The starting design is a helical minibinder of 67 residues that finds no well-defined seat on its target, a bacterial DUF924 domain-containing protein.

Target: MNWPAEILSFWFDELDPRDWWAKNDATDEEIEKRFLELWEEQKSKTAPDFLNSPETALAAVILFDQFPRNMFRGRADAYSTDHLAQQIAEKAVDLELDAQLPEDRRAFLYMPFMHAEDIQLQNRSVTLFTKLGSNEKFANDHHDVIAKFGRFPHRNEVLGRETRAEEQAAIDAGASW

Starting binder: SNEELAKATYEFHEELAKVMSDEDLAELTSDFDDYLEENFEEDDETYITLKEATNKFWTKHLIGMRK

Predicted structure:
């Protein structure tokens, strides 16, 4: 399987972009059917293994950051490869692989920064999305949550983390993950 | 057609009303309308299709909704 090309064709050509945001059981099932085994095989590798081309780096970020959110909704596994996606994204940007991608695809390469429970990665997220000229509101919103709490409180229940008193108000006001 | 654009705008608004404040939604809906008007023309081969225009706008503005 040429899995980088298959992932990119699926994500950008086969899917309707509404499928990126709307919960859709058929899409979740298709991702699981086609890519769960690949995810299991590849998640034990390290970030340098995915940096041979801009396309491979982007496909790997989608595999580790995006697909788990579809395959593992409401489960801790949804976040289990975020760290790997973050390392790939950081190294890809450091190597300027993002500059070799179409602008409309770069946003997905940058999503691991926006999803990171780390203020330094959140600072990079704001910089990257501001430069890209898209999704700036979401980058700033995610940054502000991490600046305030150090983590995303909506993940606490799924991750088995005790919720702090100051986080409870934010959870009560926000959407669940 | 104008009916297709109106339908796309209505569906866009309805979908996002579930997750955005009224103020943010009004601004984004206006931006979406402007974007479609600038980038979609049914009869011109140099412009992109309504589907492509919608996809580019969603990509540009809504990827960050994935949490």
């Amino acid at each position: 399987m040429n899995w980088p090309a298959e992932i990119l064709s699926f994500w950008f050509d086969e899917l309707d972009p509404r499928d990126w945001w709307a919960k859709n059981d058929a899409t979740d099932e298709e991702i699981e059917k086609r890519f769960l085994e690949l995810w299991e095989e590849q998640k034990s590798k390290t970030a340098p293994d995915f940096l041979n081309s801009p396309e491979t780096a982007l496909a790997a970020v989608i595999l580790f950051d995006q697909f788990p959110r579809n395959m593992f909704r409401g489960r801790a596994d949804a976040y289990s490869t975020d760290h790997l996606a973050q390392q790939i994204a950081e190294k890809a940007v450091d190597l300027e692989l993002d500059a070799q991608l179409p602008e409309d695809r770069r946003a997905f390469l940058y999503m691991p920064f926006m999803h990171a429970e780390d203020i330094q990665l959140q600072n990079r997220s704001v910089t990257l999305f501001t430069k890209l000229g898209s999704n700036e509101k979401f980058a700033n919103d995610h940054h502000d949550v991490i600046a305030k709490f150090g983590r995303f409180p909506h993940r606490n229940e799924v991750l088995g983390r005790e919720t702090r008193a100051e986080e409870q108000a934010a959870i009560d006001a926000g959407a669940s993950w | 057609s104008n009916e297709e654009l109106a339908k796309a705008t209505y569906e866009f608004h309805e979908e996002l009303a579930k997750v955005m404040s009224d103020e943010d939604l009004a601004e984004l809906t206006s931006d979406f309308d402007d974007y479609l008007e600038e980038n979609f023309e049914e009869d011109d081969e140099t412009y992109i299709t309504l589907k492509e225009a919608t996809n580019k706008f969603w990509t540009k503005h809504l990827i960050g909704m994935r949490k």

Every structure here is a prediction, and every outcome is inferred from those models rather than measured. Each candidate is made from, and compared with, the parent, meaning the best design so far. Substitutions are always in the binder.

The first candidate carries L25I in helix 2, where the leucine has no contacts we can assign. It ranks about the same and is set aside. The binder still has no reliable placement, so reshaping this side chain seems to do little.

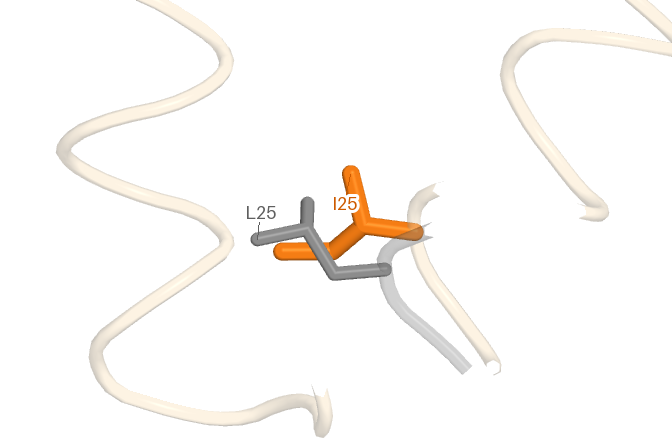
L25I, with the old binder laid onto the new pose, the old side chain gray and the new one orange; target residues, blue in close-ups, are too distant to draw. Here and below, any dashes link polar atoms that lie close in one sampled model; only those that persist from model to model count as bonds in the text.

N55D and W58F change two helix 3 residues, neither with a defined partner yet. The pair ranks better and becomes the parent. The binder now settles, with F58 against target P17, R18 and W21, and D55 against P17, though near the like charge of target D16. The smaller ring may fit this patch more easily, but either substitution could be responsible.

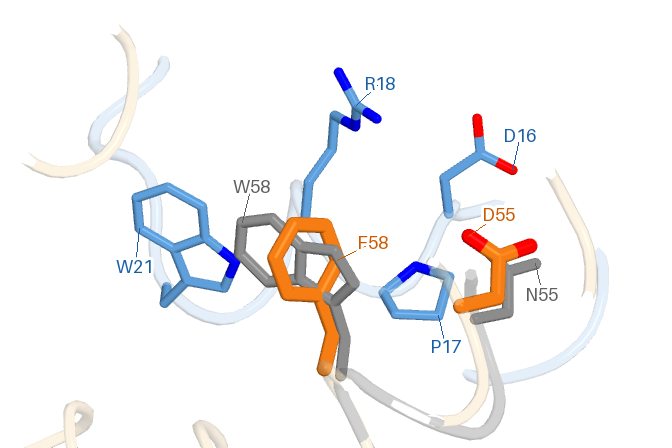
W58F and N55D with target D16, P17, R18 and W21.

F58M puts a flexible chain in place of the ring lying on target P17, R18 and W21. Predicted binding is essentially unchanged, and F58 stays. Methionine reaches the same residues, which suggests that the patch accepts nonpolar bulk without requiring a ring.

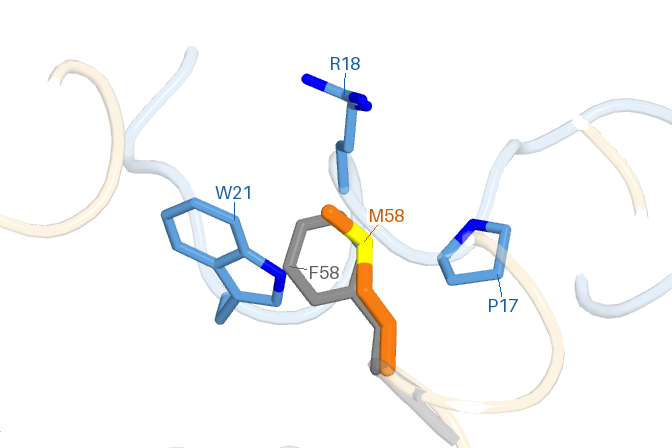
F58M beside target P17, R18 and W21.

T49A trims a helix 3 residue that makes no lasting contact with the target. This is predicted to strengthen binding and is kept. A49 is also off the interface, but contacts shift elsewhere: binder D22 gains target K137 and F138, and binder A26 meets target W21, while binder L16 and L62 leave W21 and binder T59 leaves target W20. Alanine favors helices, so it may act by adjusting the fold.

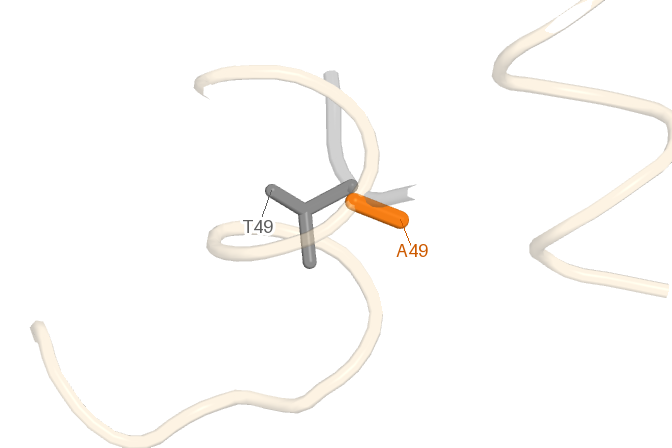
T49A, with no target residue near enough to show.

Next come D33L, replacing a helix 2 aspartate salt-bridged to target R18, and M65L, replacing a helix 3 methionine resting on target W21 and F138. The candidate ranks better, and both carry forward. L33 lies along R18 without the bridge, and L65 keeps both aromatic partners. Binder S30 now hydrogen-bonds to R18, and binder T59 regains target W20. Leucine plausibly suits both the rings and the arginine's aliphatic stem, though the two effects cannot be separated.

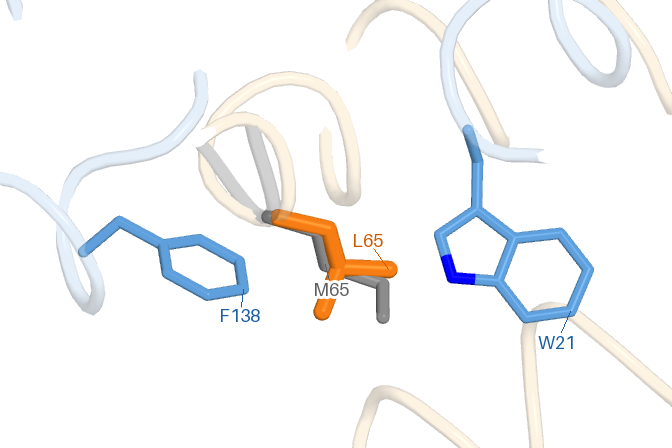
M65L with target W21 and F138.

K67Y alters the terminal lysine, which leans on target S176 and W177 and hydrogen-bonds through its backbone to target R69. It ranks worse, so K67 remains. Tyrosine keeps the backbone bond but loses the other contacts, and binder R66 slips off target W11. A rigid ring probably cannot lie where the slender lysine does.

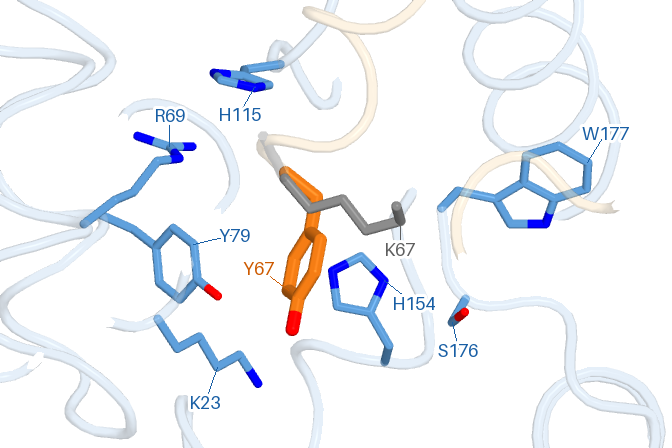
K67Y among target R69, Y79, H115, S176 and W177.

In helix 3, I63K replaces an isoleucine nestled against target W20, F108 and M111, its backbone bonded to target N135. Binding is predicted to weaken sharply, and the parent stands. Lysine retains W20, F108 and the backbone bond but trades M111 for target A107, while binder T59 loses its contacts. The likely cost is burying a charge in a hydrophobic pocket.

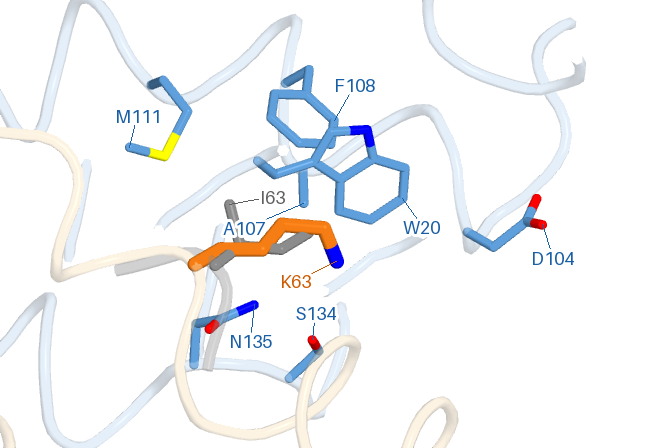
I63K with target W20, A107, F108, M111 and N135.

L33D restores the aspartate beside target R18, and R66A shortens an arginine in the binder's tail. That arginine touches target W11 and W20 and hydrogen-bonds to target W20, Q66, N70 and H115. This candidate ranks far worse and is dropped. D33 only grazes R18, and A66 merely brushes target W21. Losing the arginine's network is a plausible cause, although R66A is not tested alone.

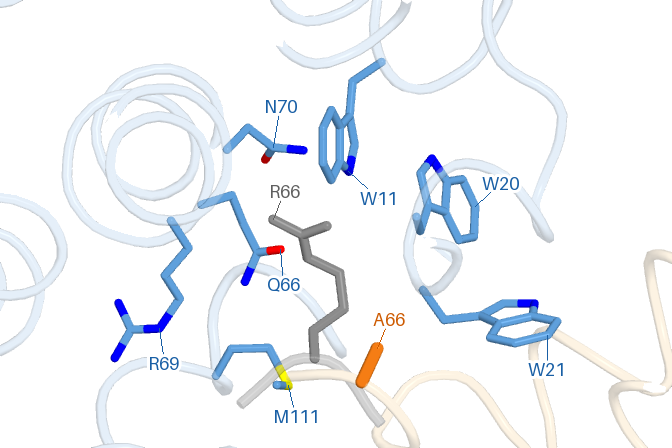
R66A with target W11, W20, W21, Q66 and N70.

F58I and T59I change neighbors, the first lying on target P17, R18 and W21, the second on target W20 and D104 with a backbone bond to N135. The ranking hardly moves, and neither is adopted. The isoleucines preserve those contacts, and I59 adds P17. Both sites appear to tolerate a branched nonpolar side chain.

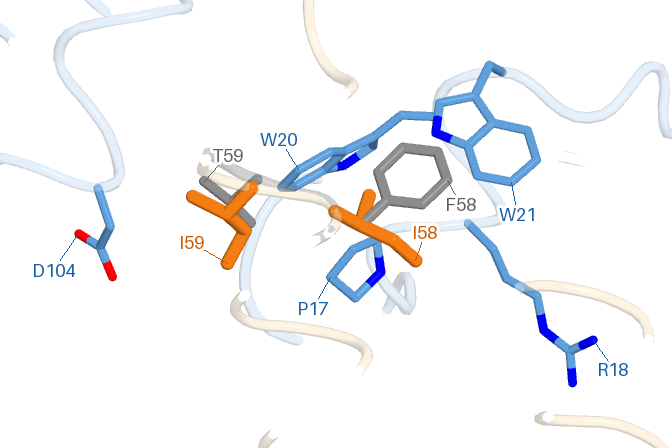
T59I and F58I with target P17, R18, W20, W21 and D104.

D22L removes a helix 2 carboxylate that pairs with target K137 and touches target F138. It ranks level with the parent, which keeps D22. Leucine holds F138 without the salt bridge, while binder E27 and S30 pick up target W21. The added packing may offset the lost charge pair.

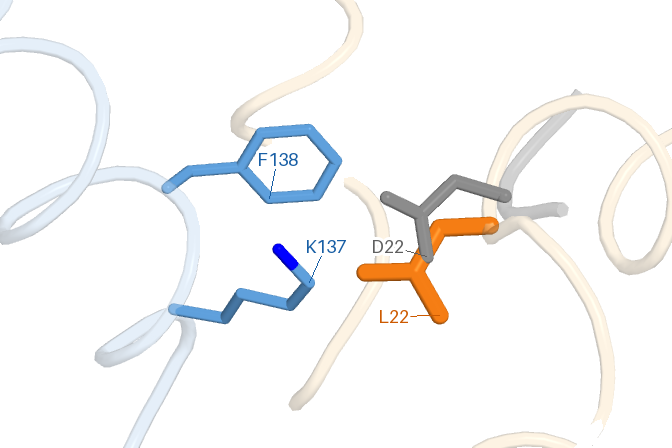
D22L beside target K137 and F138.

L28F enlarges a helix 2 residue with no persistent target partner. The candidate ranks better and takes over as parent. F28 has no such partner either, so the contacts do not explain the gain. Improved packing within the binder is one possibility.

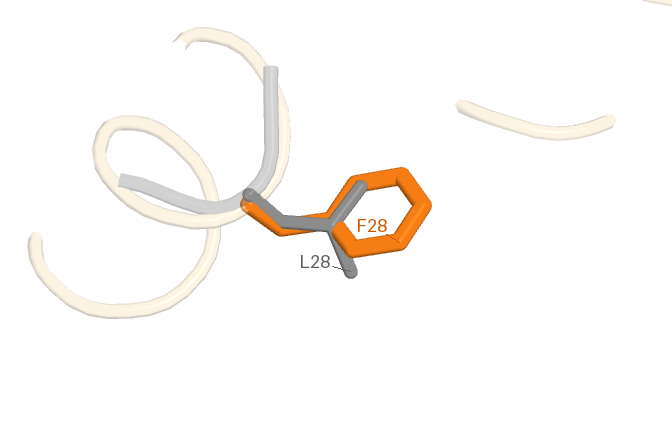
L28F, with no target residue in drawing range.

G64I adds a side chain to a glycine whose backbone bonds to target N135. It comes with K67L, at the lysine now bonded through its backbone to target R69 and R155 and resting on S176 and W177. Together they rank far worse and are discarded. I64 meets target W21 and F138, but both it and binder L62 lose their N135 bonds. L67 keeps W177 and shifts toward target Y79 and H142. Bulk at the helix end may distort the turn, though the terminal change could also matter.

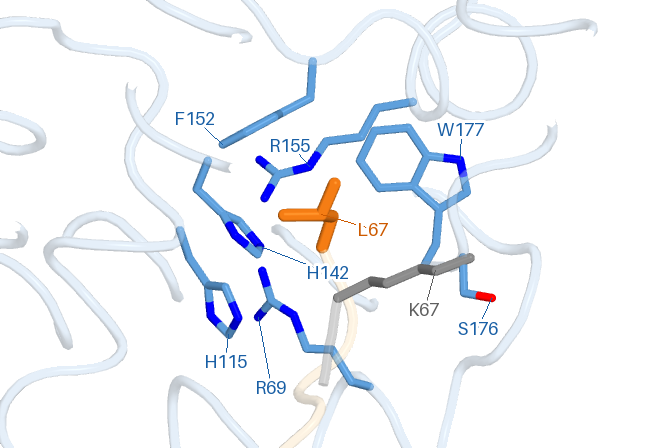
K67L with target R69, H142, R155, S176 and W177.

E37Q and K51R alter two salt bridges, from helix 2 to target R18 and from helix 3 to target D16, respectively. The pair is predicted to weaken binding greatly and is not kept. Q37 still hydrogen-bonds to R18 and R51 still bridges to D16, but binder S30 loses its bonds to R18. A looser grip on that arginine may contribute, though these modest changes hardly explain so large a drop.

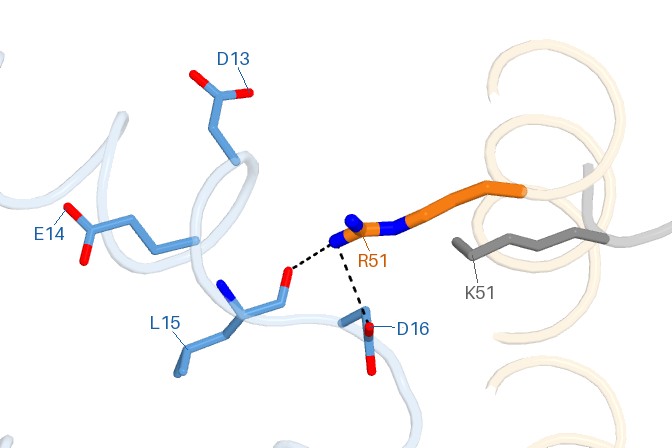
K51R near target D13, E14, L15 and D16.

E27D shortens a helix 2 glutamate that only skims target W21, while L65I reshapes the leucine on target W21 and F138. The result ranks worse, leaving the parent in place. Both new residues keep the old contacts, and binder L62 gains F138, so the interface offers no clear reason. Both substitutions lower helix propensity, which may be the cost.

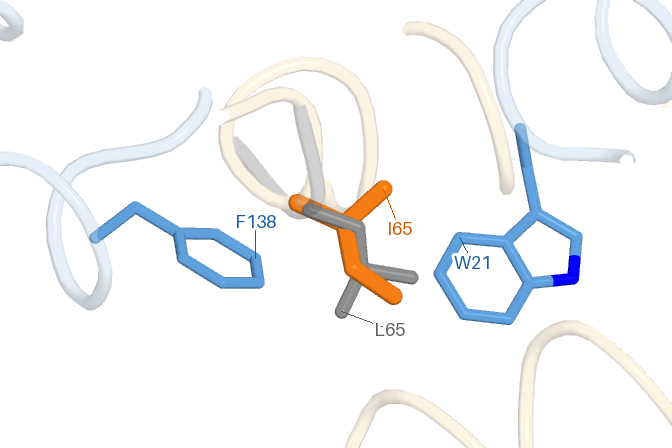
L65I with target W21 and F138.

K60L and L62Y sit late in helix 3, where both old residues bond through their backbones to target N135, and the lysine also bonds to and rests on target S134. Predicted binding is much weaker, and neither is retained. The backbone bonds survive and Y62 reaches target F138, but L60 no longer packs against S134. Binder F58 leaves target P17 and R18, and binder T59 leaves target D104, suggesting that the helix is nudged out of its seat.

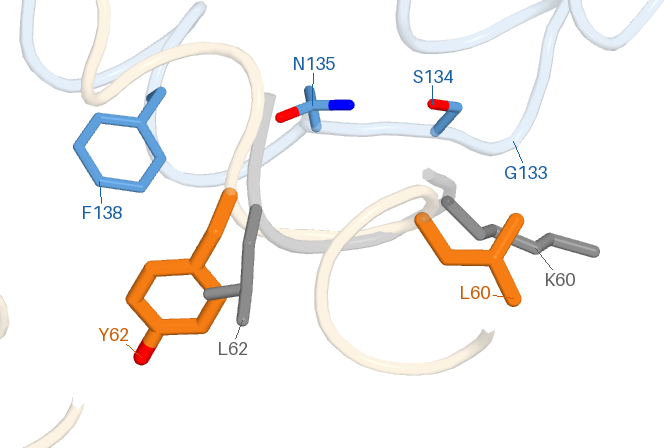
K60L and L62Y with target G133, S134, N135 and F138.

K60N changes that same lysine at target S134 and N135, alongside G64K at the glycine bonded to N135. This candidate ranks far worse and is passed over. N60 touches S134 without the backbone bonds, and K64 finds no stable partner. Binder L62 also loses N135, and binder D22 its bridge to target K137. Either substitution could be disturbing the end of the helix.

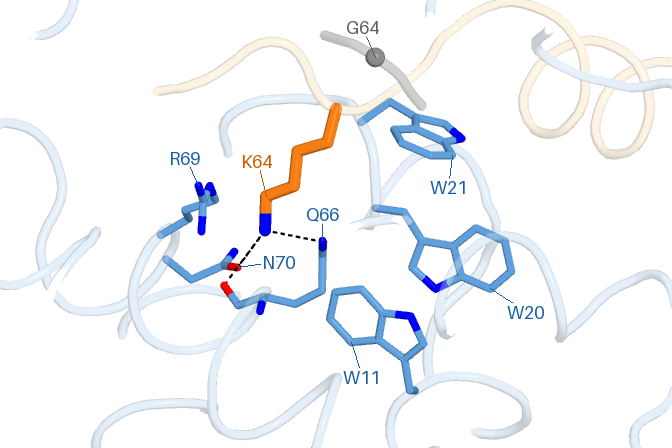
G64K, with the old binder laid onto the new pose, near target W11, W20, W21, Q66, R69 and N70.

The best design overall is the parent established by L28F, which also carries D33L, T49A, N55D, W58F and M65L. It ranks far better than the start and has a confidently predicted interface.

Final binder: SNEELAKATYEFHEELAKVMSDEDLAEFTSDFLDYLEENFEEDDETYIALKEATDKFFTKHLIGLRK

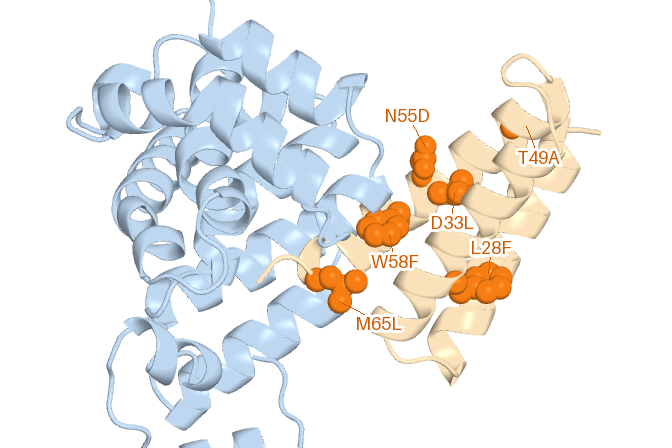
The final complex, with the target pale blue, the binder pale orange and side chains that differ from the start as orange spheres.

Against this target, the predictions favor a binder anchored by the end of helix 3 and its tail. They want a hydrophobic residue such as I63 in the pocket of target W20, F108 and M111, and L65 on target W21 and F138. Binder position 58 takes nonpolar bulk over target P17, R18 and W21, with phenylalanine, methionine or, alongside T59I, isoleucine all serving. In the tail, the favored designs keep R66 bonded to target Q66 and N70, and K67 along target S176 and W177. They also preserve the backbone bonds to target N135, with binder K60, L62 and G64 intact, although those residues are only ever changed in pairs.

At the edge, the models favor binder S30, D34 and E37 around target R18 and binder K51 opposite target D16, whereas the charge at binder 22 is dispensable. Away from the interface, they prefer A49 and F28 in the binder. They argue against a charge at binder 63 or a tyrosine at 67 and, less cleanly, against bulk at 64, truncation at 66 or disturbing the salt bridges at 37 and 51 together.